# Fitting a nanobody to an HPt domain-containing protein

The starting design is a 121-residue nanobody with no reliably predicted position on its target, an HPt domain-containing protein from Bacteroidota. Every structure and binding outcome here comes from computation, not from measurement.

Target sequence: MLDRVYDLIQLEELSGGDQDFISMMVDTFLEHTPGQLDELIKAQASNDMVTFGAISHKIKPNIDMFGIKKIIQDIRDLEQLGKAGQNNSELQTKLANVEAELIIAFEQLRQR

Starting nanobody: QLQLVESGGGLVQAGGSMRLSCAASGTEIIILMGWHRQAPGKQRELVARISDDKPYYDDSVKGRFTISRDNTKNTVYLQMNSLKVEDTAVYYCAALTIEVTPYGFQFWPYWGQGTQVTVSS

Numbering runs sequentially along each chain, without an antibody scheme. Each step alters the running best, initially the starting design.

## The binder's CDR loops

If F105→G went into the binder's CDR3, would the complex be more or less stable? F105 has no dependable contacts to go by.

Less stable, by prediction, and the placement remains uncertain. Glycine removes a large nonpolar side chain and loosens the backbone, either of which could be costly.

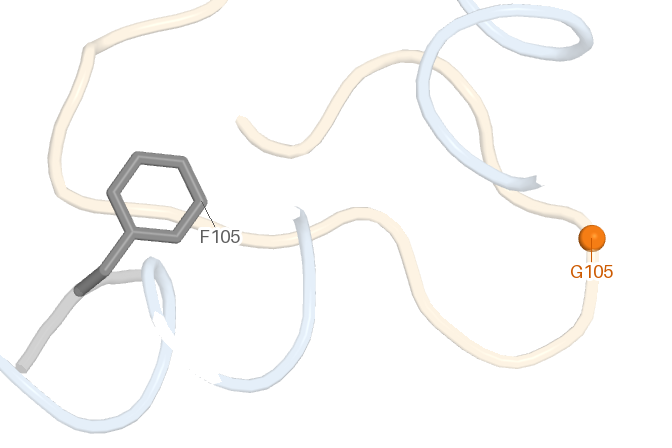
F105→G, with the old binder laid onto the new pose, the old side chain gray and the new orange; target residues, blue in close-ups, are too distant to be drawn. In every panel, a dashed line is a polar contact in that particular model; a bond that most other predictions lack is treated as absent in the text.

Does Y56→F, at a CDR2 position whose partners are unknown, weaken or strengthen the binder's grip?

Neither: the predicted grip is essentially unchanged, and the starting design stays. The tyrosine hydroxyl seems to matter little in this still unsettled complex.

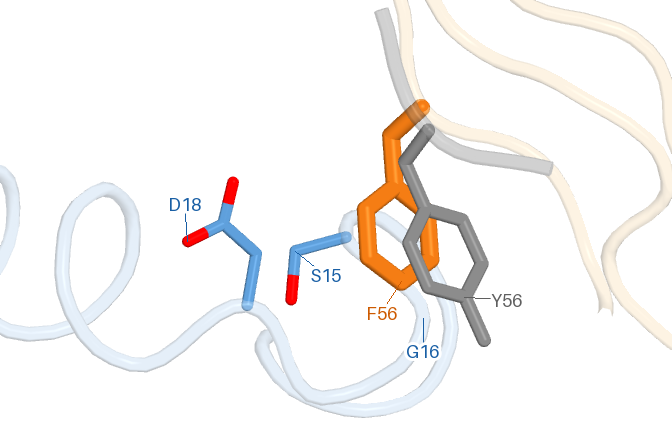
Y56→F, shown with target S15, G16 and D18.

Does L32→Q in CDR1 make the association less stable? The leucine cannot be assigned any contacts.

Yes, the modelled association becomes less stable. A polar amide may serve less well here than a nonpolar side chain, though there is no trustworthy pose to show why.

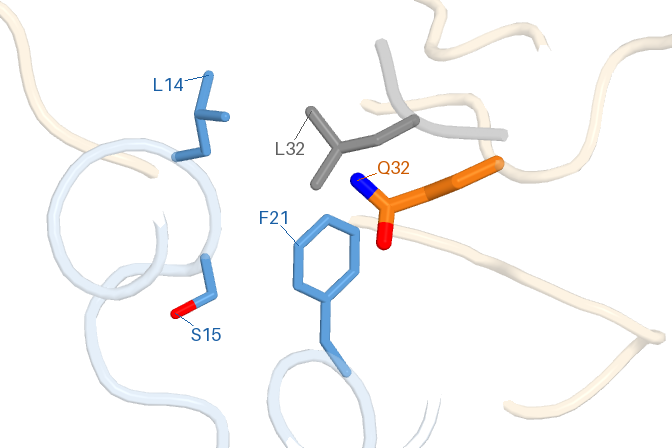
L32→Q, shown with target L14, S15 and F21.

Does F107→Y, at another CDR3 position without established partners, give better affinity than the running best has?

No, predicted affinity is about equal. Adding a hydroxyl to the ring leaves the placement unresolved, and phenylalanine is retained.

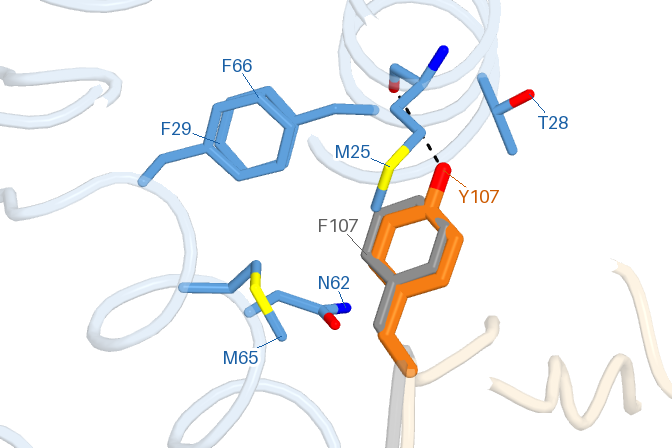
F107→Y among target M25, T28, F29, N62, M65 and F66.

How would you characterise the impact of F105→H on the bound state, with the phenylalanine's contacts still unknown?

The computed bound state is destabilised. Histidine keeps a ring but is smaller and more polar. Together with the glycine result, this suggests that position 105 benefits from nonpolar bulk, although neither model places the binder reliably.

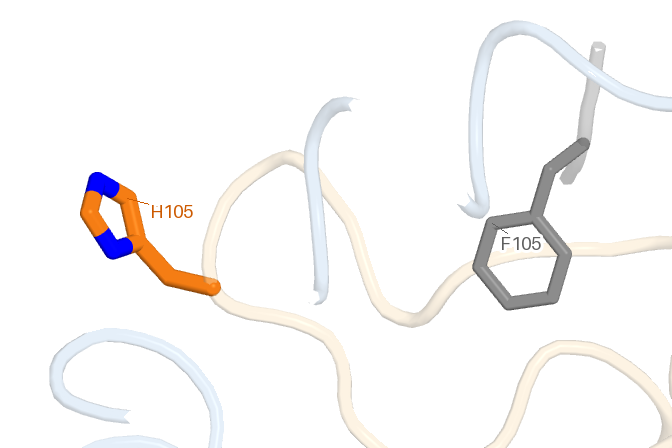
F105→H, with the old binder laid onto the new pose and no target residue near enough to draw.

Does L32→K/F105→Y reduce binding? Neither original residue has a defined place on the target.

Yes, it reduces predicted binding, and no clear pose emerges. Both replacements add polarity, echoing earlier losses at these positions, but their effects cannot be separated.

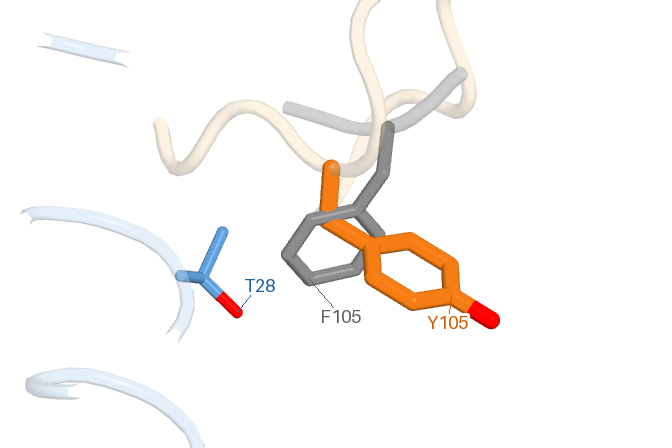
F105→Y near target T28, with the old binder laid onto the new pose.

If Q106→S went into CDR3, where the glutamine's partners are likewise undefined, would the complex be more or less stable?

Far more stable, by prediction, and this becomes the running best. The nanobody now takes a well-defined position, with S106 hydrogen-bonding to the backbone of target K58. A short hydroxyl side chain plausibly lets the loop lie close to the helix, where the longer glutamine may not fit.

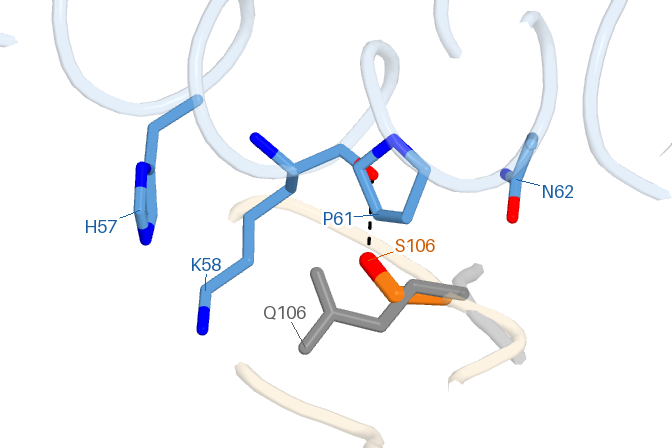
Q106→S, shown with target H57, K58, P61 and N62.

## The helical surfaces around target M25 and K58

Does I31→F weaken or strengthen the grip? In CDR1, I31 rests against target M25.

It greatly weakens the predicted grip. F31 meets target F21 and M24 instead. Binder L32 loses target L14, and binder R49 loses both its hydrogen bond to the S15 backbone and its contact with D18. Binder R44 and Y56 pick up target E13 and D18, respectively. The bulky ring appears to shift the binder into a poorer arrangement.

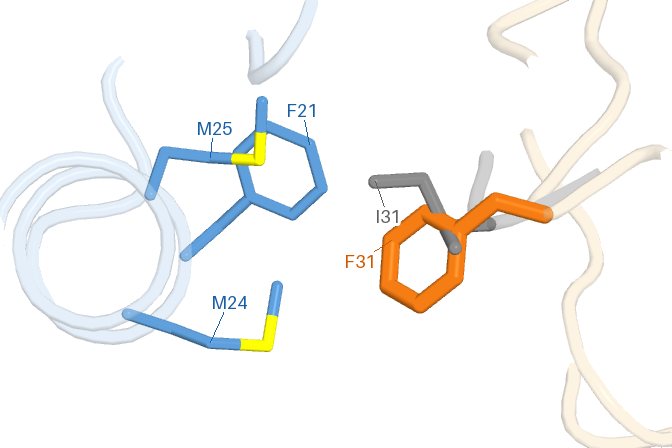
I31→F beside target F21, M24 and M25.

Does Y103→M make the association less stable? This CDR3 tyrosine lies across target T51, A54 and I55.

Yes, the association is predicted to be less stable. Methionine keeps T51 and A54 but loses I55. A broad, rigid ring probably covers this stretch of helix better than a thin, flexible chain.

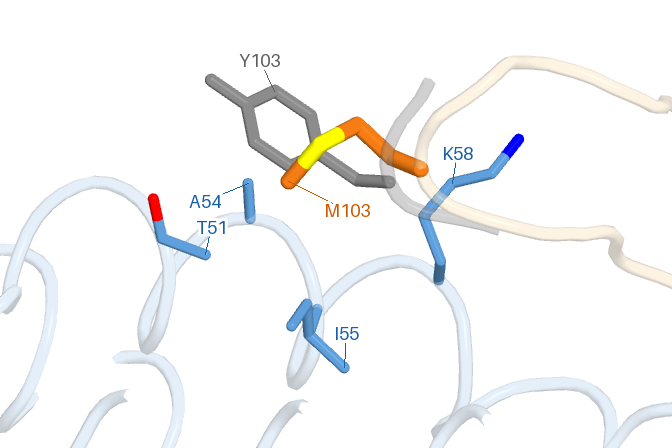
Y103→M, shown with target T51, A54, I55 and K58.

Does T101→D/F105→I give better affinity than the running best has? In CDR3, T101 touches target K58, while F105 lies against target T28 and H32 and hydrogen-bonds through its backbone to Q36 and N62.

Yes, predicted affinity is better, and both replacements are carried forward. D101 adds a salt bridge to K58. I105 keeps H32 and the backbone bonds, though not T28 in this model. Binder E99 gains a backbone hydrogen bond to K58, and binder W108 reaches target H57. Charge pairing may help, and isoleucine preserves nonpolar bulk, but neither replacement can be credited alone.

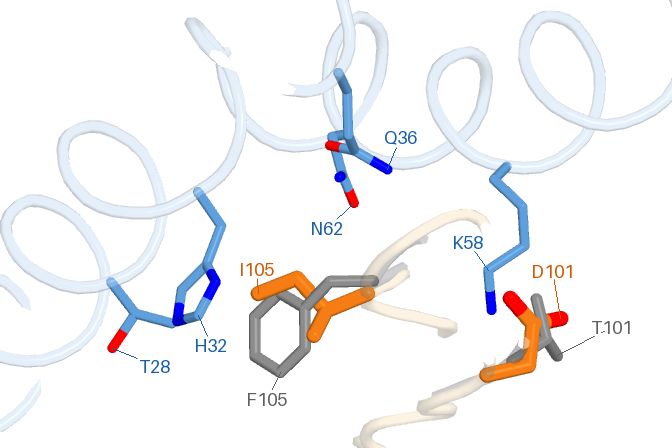
T101→D/F105→I, shown with target T28, H32, Q36, K58 and N62.

How would you characterise the impact of F107→M on the bound state? The ring nestles among target M25, T28, N62 and F66, and its backbone hydrogen-bonds to N62.

The modelled bound state is about as stable as before, so F107 stays. Methionine keeps the hydrogen bond and trades packing against N62 for F29, while binder W108 loses target H57. This site seems to accept a large nonpolar side chain with or without a ring.

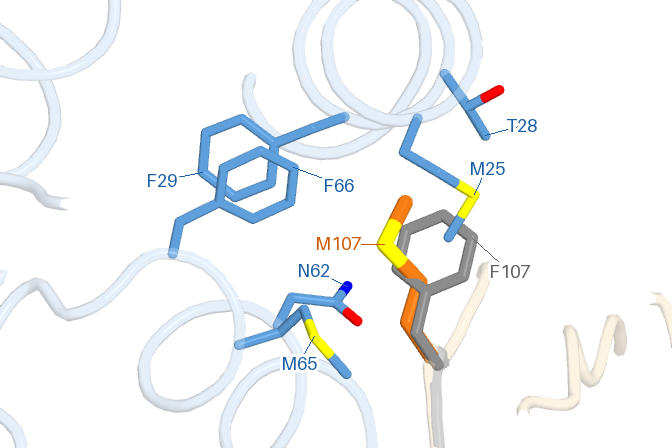
F107→M among target M25, T28, F29, N62, M65 and F66.

Does S51→M in CDR2 reduce binding? The serine only grazes target F21.

No, predicted binding holds, and the running best is unchanged. Methionine makes fuller contact with F21, but the cost of ordering its flexible chain may cancel that gain.

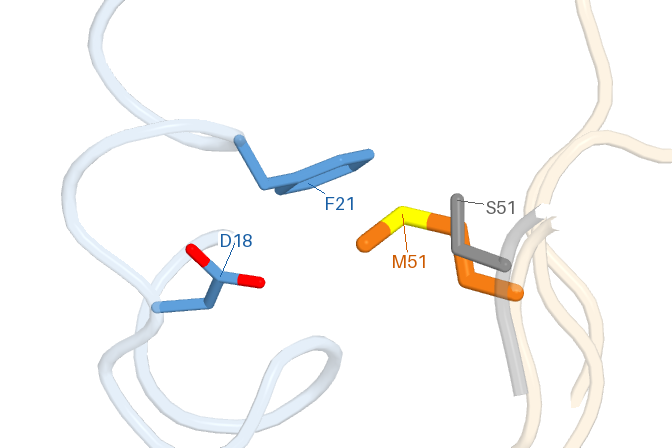
S51→M beside target D18 and F21.

If L32→Y/G104→L went into the binder, would the complex be more or less stable? L32 touches target L14, S15 and F21, and the backbone of G104, in CDR3, hydrogen-bonds to target K58.

Far less stable, according to the prediction, which no longer places the binder reliably. Both replacements add bulk at the interface, so crowding is plausible, but either or both could be responsible.

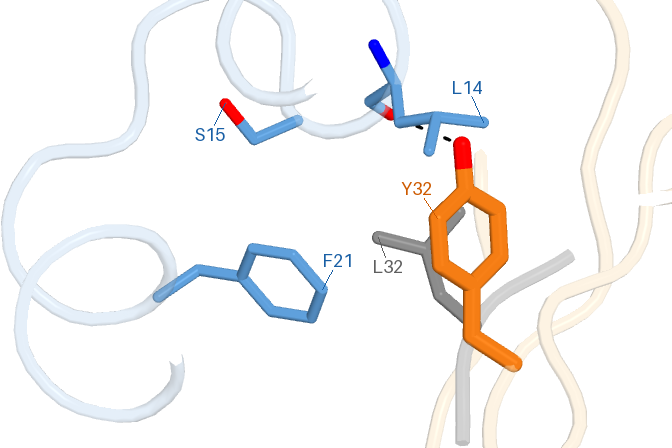
L32→Y, shown with target L14, S15 and F21.

Does G104→E, replacing that same glycine bonded to target K58, weaken or strengthen the grip?

It weakens the predicted grip sharply. Glutamate forms a salt bridge with K58, but the backbone hydrogen bonds to that lysine from binder positions 104 and 99 both disappear. Glycine probably permits a loop shape or close approach that larger residues cannot, which would also fit the preceding step.

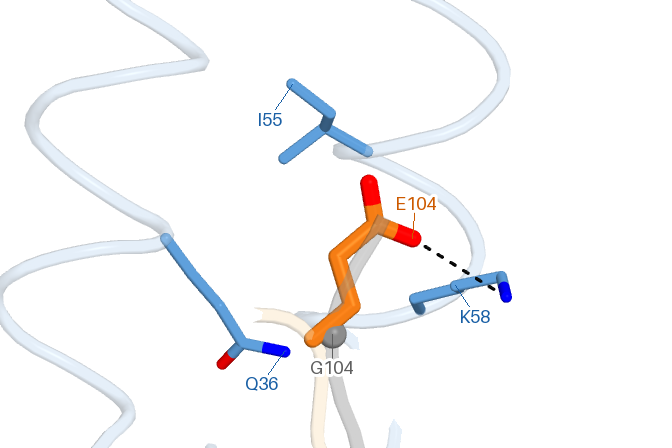
G104→E, shown with target Q36, I55 and K58.

## The flanks of CDR3 and neighbouring CDR1

Does P109→L make the association less stable? This CDR3 proline sits against target M65.

No, the computed association becomes more stable, and L109 joins the running best. It contacts target Q10 and L14 in place of M65, while binder L96 gives up L14. Leucine's longer nonpolar reach probably suits this helix, although freeing the backbone from proline's ring could also contribute.

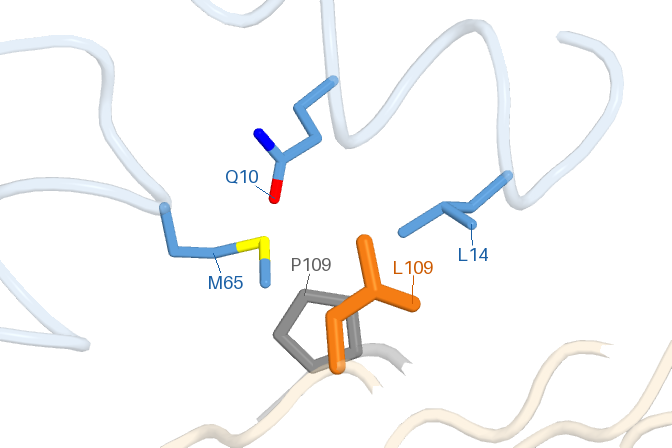
P109→L, shown with target Q10, L14 and M65.

Does E99→D give better affinity than the running best has? In CDR3, E99 holds target K58 through a salt bridge and a backbone hydrogen bond.

No, expected affinity is about equal, and E99 stays. Aspartate makes both interactions too, suggesting that either length of acidic side chain can serve.

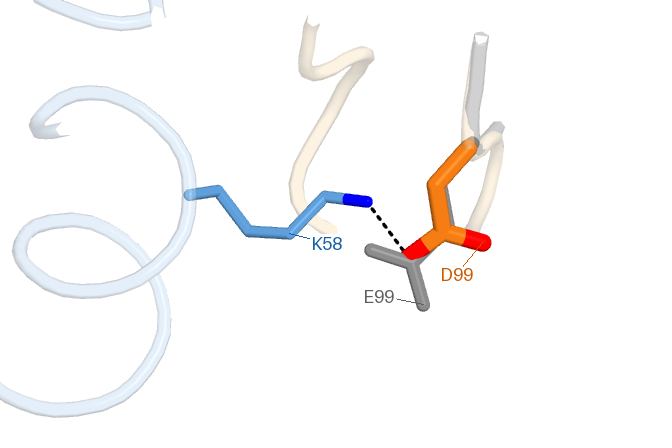
E99→D beside target K58.

How would you characterise the impact of L96→V on the bound state? Near the start of CDR3, L96 presses against target F21, M25 and M65.

Its predicted stability is essentially unaltered, and leucine is retained. Valine only brushes target L14, M25 and M65, and binder F107 loses its packing against target N62. The thinner contacts do not explain why the outcome holds level.

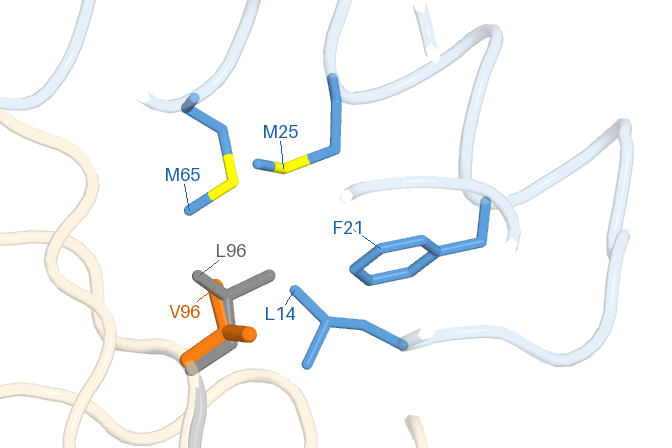
L96→V, shown with target L14, F21, M25 and M65.

Does L32→W/W108→Q reduce binding? L32 now touches target S15 and F21, while W108 in CDR3 covers target H57 and P61.

Yes, it reduces predicted binding. W32 meets L14 and F21, but Q108 scarcely reaches P61. Binder I31 loses target M25 and binder F107 loses target M65, although binder R49 gains contact with D18 and binder Y56 bonds to the G16 backbone. Lost ring packing at 108, extra bulk at 32, or both may account for the decline.

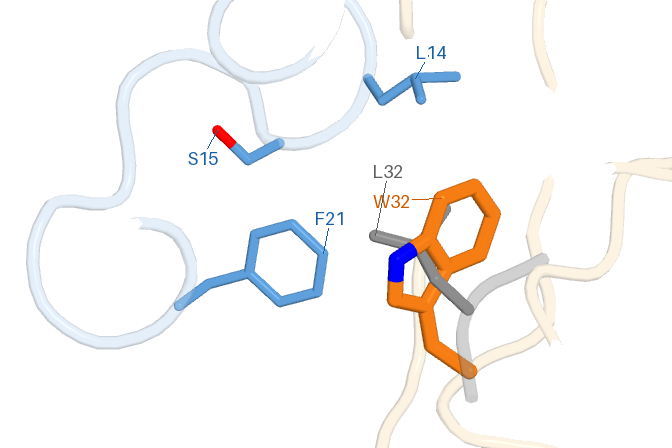
L32→W, shown with target L14, S15 and F21.

## The whole interface

The overall best design carries T101→D/F105→I/Q106→S/P109→L. It has a confidently modelled interface and is predicted to bind far better than the starting nanobody.

Final sequence: QLQLVESGGGLVQAGGSMRLSCAASGTEIIILMGWHRQAPGKQRELVARISDDKPYYDDSVKGRFTISRDNTKNTVYLQMNSLKVEDTAVYYCAALTIEVDPYGISFWLYWGQGTQVTVSS

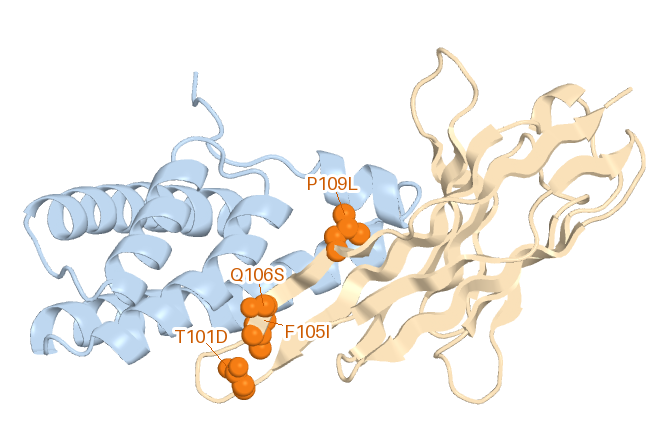
The final complex, with the target pale blue, the binder pale orange and the side chains that differ from the start as orange spheres.

The predictions favor a CDR3 that lies close against the helix bearing target K58 and N62. Serine at binder position 106, bonded to the K58 backbone, is the clearest single gain. Glycine belongs at 104, and acidic residues at 99 and 101 pair with the lysine's charge. Either acid serves at 99, while the benefit of D101 is seen only together with I105.

Around these polar contacts, the models favor nonpolar and aromatic side chains. Binder Y103 covers target T51, A54 and I55, and binder I105 meets T28 and H32 in the final model. Phenylalanine or methionine at 107 fills the patch around target M25, F29 and F66. Binder W108 lies on H57 and P61, and leucine at 109 reaches Q10 and L14. Near target F21, the medium-sized binder residues I31, L32 and L96 fit well, with valine tolerated at 96. Alongside them, binder R49 bonds to the target's S15 backbone and pairs with D18.

The predictions argue against phenylalanine at 31, glutamine at 32, methionine at 103, a large side chain at 104, and glycine or histidine at 105. Lysine or large rings at 32, tyrosine at 105 and glutamine at 108 are also suspect, though tried only in pairs. A new contact, even a salt bridge, appears to be a poor trade when it displaces the loop's backbone hydrogen bonds.